Target, an acylphosphatase from Methanosarcinales: MDGRYYNVTVTGDVQDIGFRNFIESTANLYHVRGYVFNDPDGSVRMLCGGSVESVNELFHAIQTRAPPGISIGQFVKDEIITDIDLNIPSEFLKLGTDEIADIGRKLEGC

Starting design, a 67-residue minibinder: LRILSARELFRFMGVDMSKPRRVQSYKEGFEEALRDRPNLSPETRRQLEENIRAFEEAEARARAQQQ

A model of the two together, with the target as the first chain:
């Protein structure tokens, strides 16, 4: 029996390295595997794999314990229905540019 | 047991491979993760390298079609 896979889109004022670090740390704490990354449209996106229980704990934590300064507009999850295992690592990884690039984007994108 | 190609992983991530600026941004994300994390497991390192190669392969195909 395989785990469950989800594609998640988080909108709002969410493109912040602290938020992606929080997601990465929390996902690994709950044994959820996958990736989190900024999308050029301003959202944060995730690919998540894990047990339903672990994934739901992660989603709950994101929506209730996000770091100060994060304002979530929508949290949209779509289950990926597949009959094969996705080739994702056994850990959860933050993807994206370094902290300096994120800081520069926020200063420039006023 | 089958392992999905990196291209199929990108499809499930909702990555639009037809948009060059987005493709480059995602490739840079994997390159940074590989560079900044020297203690990755061999499986994770291999996956990141495969993802980078998938982006390079897509770029090469786009160039070939311009000829």

The site spans target strand residues including Y35, F37 and L93, the helix residue E24, and loops around P40, N87 and G96. The starting design, our first incumbent, cannot be placed reliably on the target. All structures and binding effects here are computed, and none has been measured. Substitutions always refer to the binder.

Variant 1 is Y26->L/T44->K, in helices 2 and 3, where neither original residue has contacts that can be assigned. It underperforms in silico. Its placement is also uncertain, so there is no structural explanation.

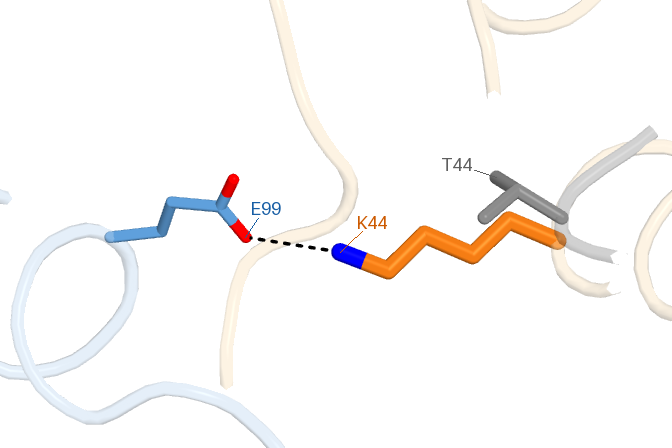
T44->K near target E99, with the old binder overlaid on the new pose, the old side chain gray, the new one orange and target residues blue. Here and below, any dashes link polar atoms that lie close in one sampled model; the text counts only contacts that most of the models share.

Variant 2, V15->I/Q47->L, changes a loop residue and a helix 3 residue, again without known contacts. The calculation favors it, and it becomes the incumbent. Binder L47 lies against target N87, I88 and P89, while I15 finds no consistent partner. Leucine may suit this partly nonpolar loop better than glutamine, though the two substitutions are not tested apart.

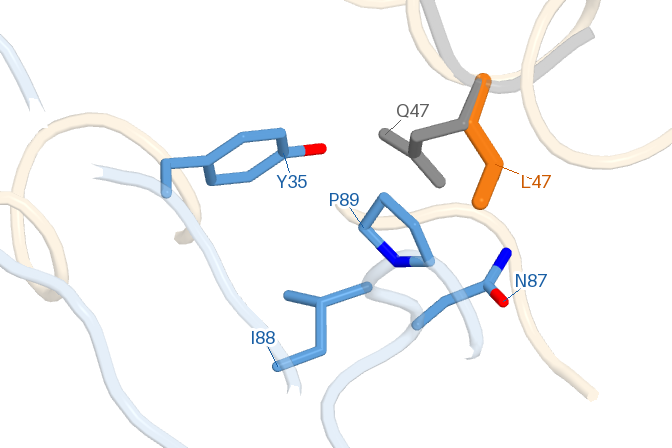
Q47->L with target Y35, N87, I88 and P89.

Variant 3 is R22->Y/G29->Q, both in helix 2. R22 forms a salt bridge with target D39 and rests on P40, and G29 has a backbone hydrogen bond to target G96. The pair is predicted to boost binding and is kept. Y22 retains only the P40 contact. Q29 preserves the G96 bond, adds one to the target N38 backbone and fits against N38, L95 and G96, which plausibly outweighs the lost salt bridge.

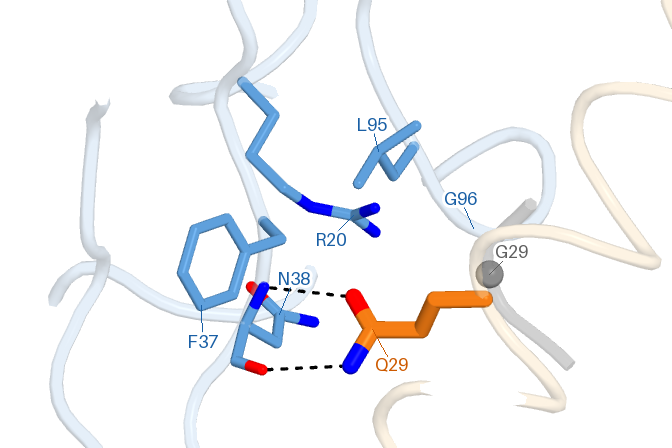
G29->Q with target R20, F37, N38, L95 and G96.

Variant 4 is I15->Y/Y22->A/D36->Q/N51->K. In the incumbent, I15 touches target F37, Y22 touches P40, and D36 and N51 hydrogen-bond to target T97 and Y35, respectively. The modelled interface deteriorates. Y15 additionally reaches target R45, but A22 only grazes P40 and both hydrogen bonds disappear, probably a poor exchange.

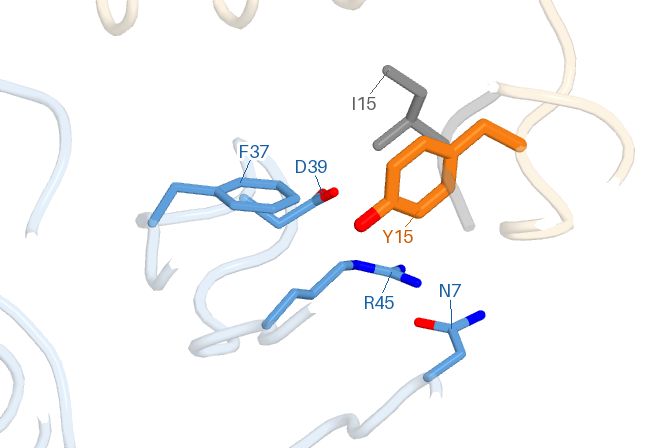
I15->Y with target N7, F37, D39 and R45.

Variant 5, Y22->R/Q29->E, replaces the tyrosine on target P40 and the glutamine bonded to the target N38 and G96 backbone. It is strongly disfavored by the calculation, and no reliable pose remains. It differs from variant 2 only by glutamate in place of glycine at 29, which implicates E29. A carboxylate cannot donate a hydrogen bond as an amide can, and may be costly to bury here.

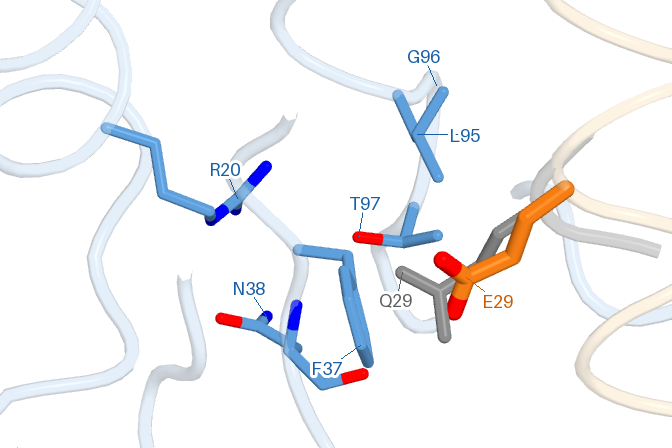
Q29->E with target R20, F37, N38, L95, G96 and T97.

Variant 6 is I15->M/R37->K, both in loops. I15 sits on target F37, while R37 pairs with target E24 and hydrogen-bonds to the K94 backbone. The modelled interface improves greatly, making this the incumbent. M15 stays on target F37. K37 keeps the salt bridge and trades the K94 bond for contact with L93, and binder M13 now meets target Y35. Closer nonpolar packing may explain the gain, although the contact changes are modest for its size.

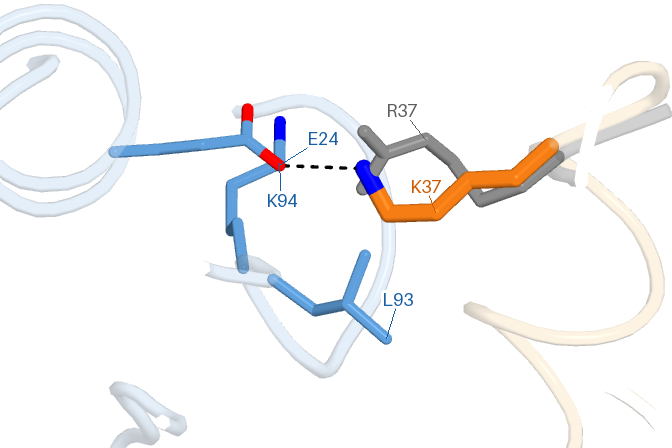
R37->K with target E24, L93 and K94.

Variant 7, E32->D/D36->E, exchanges acids in helix 2. E32 lies on target G96 and T97 and bonds to the T97 backbone, and D36 also hydrogen-bonds to T97. Predicted binding is essentially unchanged, so the incumbent stays. D32 reproduces the old contacts. E36 adds packing on target T97 and a bond to the D98 backbone, perhaps offset by repulsion from the D98 side chain.

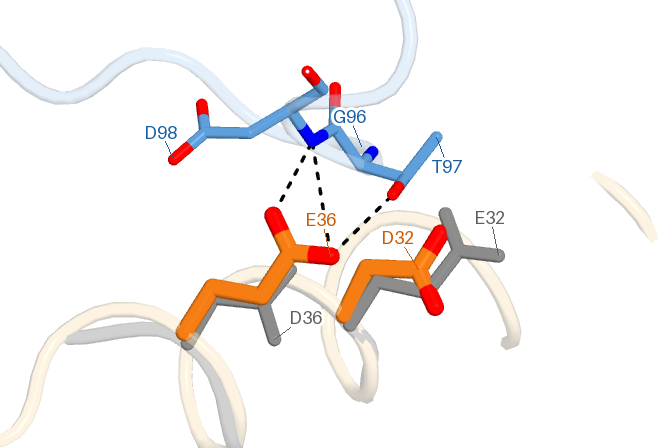
E32->D/D36->E with target G96, T97 and D98.

Variant 8 is K19->N/D36->E. K19, in a loop, has no consistent target contact, and D36 bonds to target T97. This pair is predicted to diminish binding. N19 is likewise unengaged, while E36 keeps the bond but approaches the acidic target D102. Repulsion is possible, but E36 is tolerated in variant 7, so the cause is unclear.

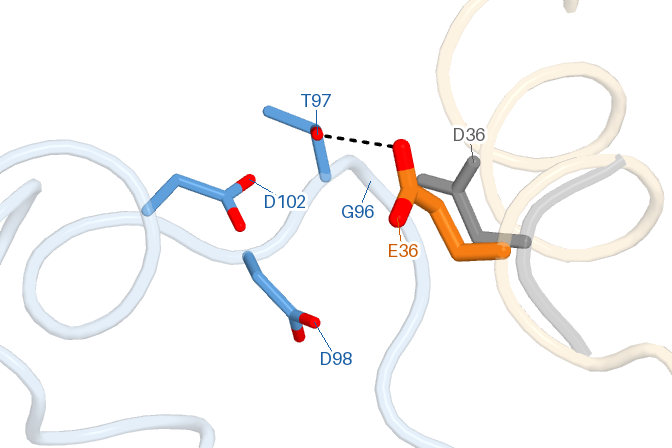
D36->E with target G96, T97, D98 and D102.

Variant 9, Y22->W/T44->R, alters residues resting on target P40 and P89, respectively. It underperforms badly in silico. W22 spreads across target D39, P40 and D41, and R44 gains a salt bridge with target E91. However, binder Y26 loses target P40 and binder L48 loses target Y35, suggesting that the larger side chains displace more useful packing.

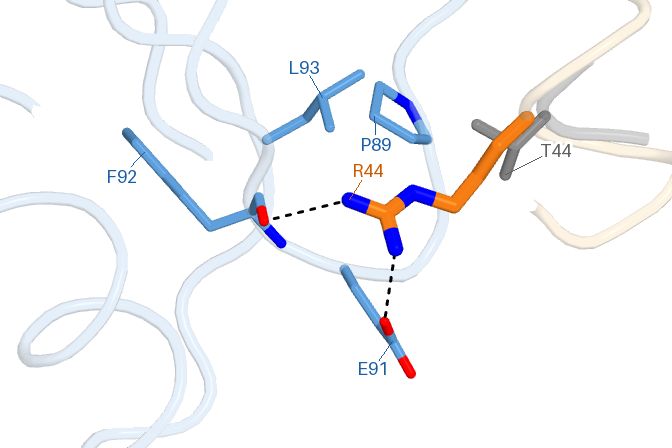
T44->R with target P89, E91, F92 and L93.

Variant 10 is F12->A/E32->D/D36->E/F55->L. F12, in helix 1, touches target I80 and L86 and bonds through its backbone to N7. The two acids engage target G96 and T97, and F55 in helix 3 has no regular target partner. The variant outperforms the incumbent in silico, and all four substitutions carry forward. A12 keeps the N7 bond and meets target L47, while binder E8 and L9 gain target I84 and Y35. The acids behave as in the neutral variant 7, pointing to F12->A, F55->L or both. A smaller residue 12 may let helix 1 settle closer.

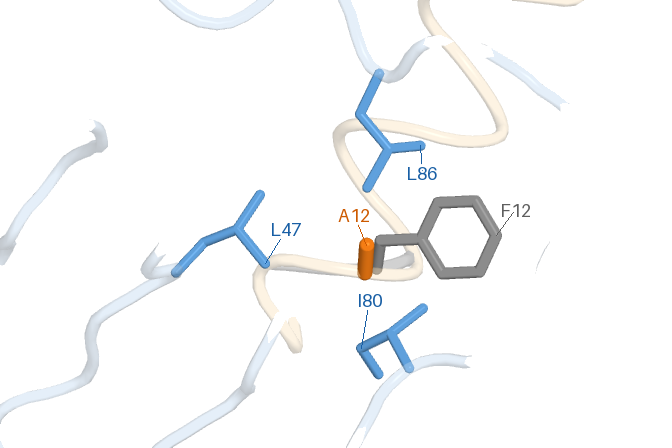
F12->A with target L47, I80 and L86.

Variant 11 is A12->T/M15->W/S25->L/K37->Y. Beforehand, A12 contacts target N7 and L47, M15 contacts target F37, S25 grazes P40, and K37 engages E24 and L93. Predicted binding is sharply diminished. T12 shifts to target I80, W15 extends to L95, L25 has no stable partner, and Y37 turns the salt bridge into a hydrogen bond. Despite new helix 1 contacts, binder M13 loses its bond to target N7, and Y26 loses target F37 and D39. The added bulk probably disturbs the central fit.

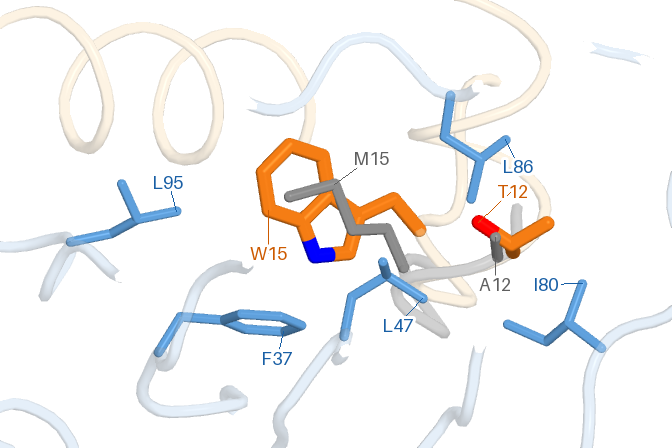
A12->T/M15->W with target F37, L47, I80, L86 and L95.

Variant 12, Y22->V/F30->G, replaces helix 2 aromatics that touch target P40 and target Y35 and L95, respectively. The calculation disfavors it heavily. V22 still reaches P40, but G30 contacts nothing consistently, and binder M13, M15 and Y26 each lose a packing partner. Glycine likely leaves a cavity and weakens the helix, though V22 may contribute.

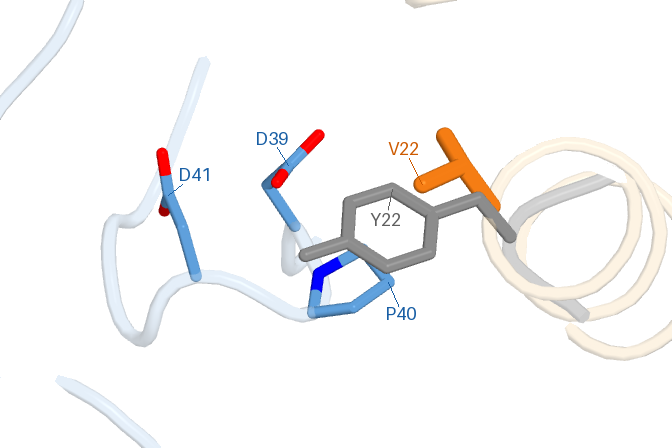
Y22->V with target D39, P40 and D41.

Variant 13 is L9->A/S25->P. L9, in helix 1, leans on target Y35, and S25, in helix 2, only brushes target P40. The modelled interface deteriorates severely. P25 packs against P40, but A9 loses Y35, and binder E8, A12 and M13 lose target I84, L47 and F37. Both the shortened side chain and a proline within a helix could be responsible.

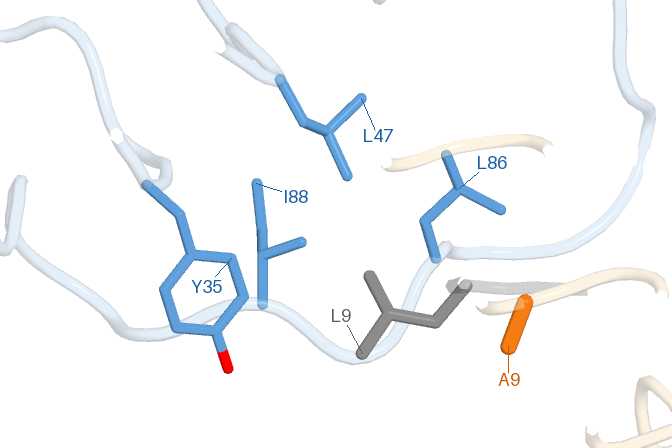
L9->A with target Y35, L47, L86 and I88.

Variant 14 is A33->L/K37->R. A33, in helix 2, touches target L95, and K37 engages target E24 and L93. It performs about as well as the incumbent in silico and is not kept. L33 adds target L93 and R37 adds a salt bridge with target E91, but R37 and binder L48 both lose L93. The gains and losses may cancel.

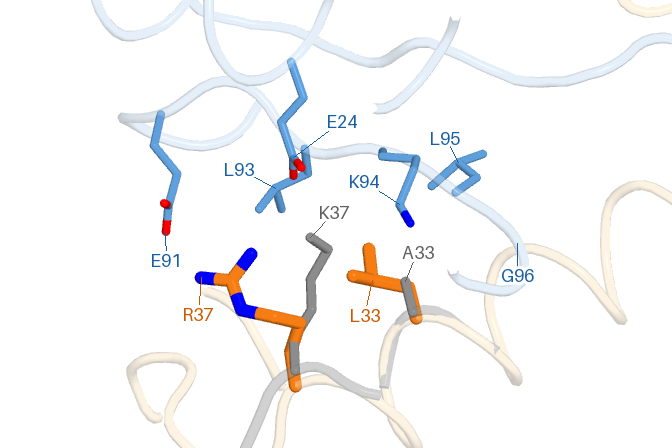
A33->L/K37->R with target E24, E91, L93, K94, L95 and G96.

Variant 15 is E36->A/L48->I. E36 bonds to target T97 and the D98 backbone, and L48, in helix 3, contacts target Y35 and L93. The calculation sees little difference, and the incumbent stands. A36 loses its contacts and I48 only skims L93. Relief from the nearby D98 charge may compensate, or these contacts may contribute little.

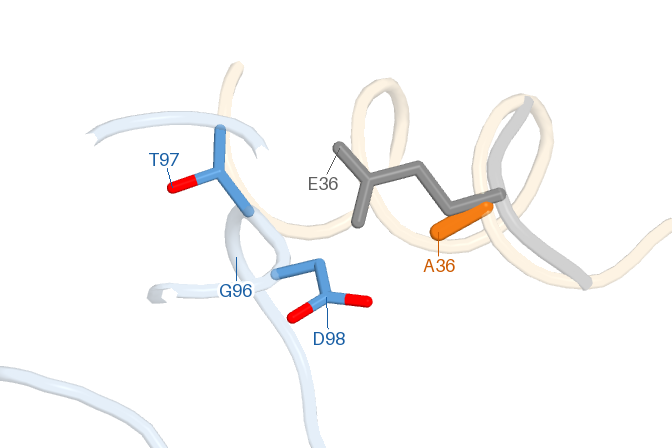
E36->A with target G96, T97 and D98.

Variant 16 is G14->Y/Y22->V/S25->I/E36->L. Loop residue G14 lightly touches target N7, D39 and R45, Y22 rests on target P40, S25 grazes it, and E36 bonds to target T97 and D98. The set is predicted to diminish binding. Y14 reaches target N7, D78 and I80, I25 takes over P40 from V22, and L36 keeps only packing on T97. Binder M13 loses target N7 and Y35, and M15 loses target F37, so the tyrosine may be pushing its neighbors out of place.

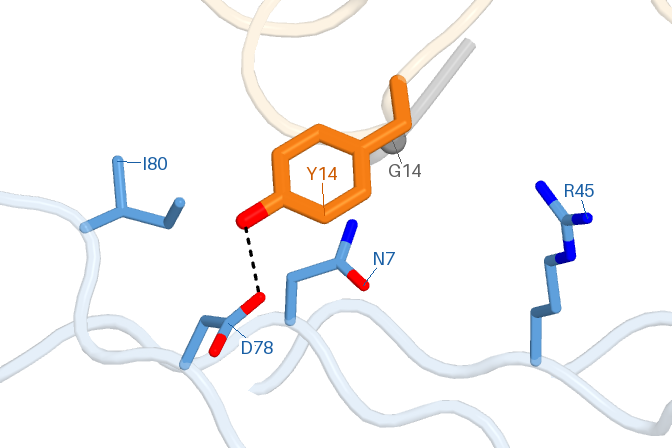
G14->Y with target N7, R45, D78 and I80.

The best design overall is variant 10, which far outperforms the start in silico and has a confidently modelled interface. It carries F12->A/V15->M/R22->Y/G29->Q/E32->D/D36->E/R37->K/Q47->L/F55->L.

Final sequence: LRILSARELFRAMGMDMSKPRYVQSYKEQFEDALREKPNLSPETRRLLEENIRALEEAEARARAQQQ

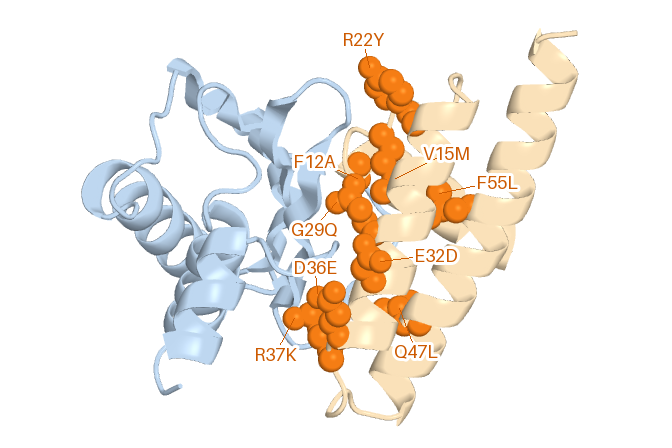
The final complex, with the target pale blue, the binder pale orange and side chains that differ from the start as orange spheres.

The predictions favor a binder that covers target Y35, F37, L47, L93 and L95 with well-fitted nonpolar side chains, here L9, a small A12, M13, M15, Y26 and F30. Binder Y22 and L47 extend this cover to target P40 and P89. The favored polar contacts are a neutral amide at binder 29 against the target N38 backbone, a positive charge at binder 37 facing target E24, and hydrogen bonds from the binder 12 and 13 backbone to target N7, from Y26 to target D39 and from N51 to target Y35. Binder positions 32, 33, 36 and 48 appear more tolerant.

The calculations argue most directly against glutamate at binder 29. With less certainty, since these substitutions come in groups, they also disfavor stripping the side chains at 9 or 30, proline at 25, and large aromatics at 14 or 15, or tryptophan at 22. New contacts at the rim do not pay in these models when the central packing is lost.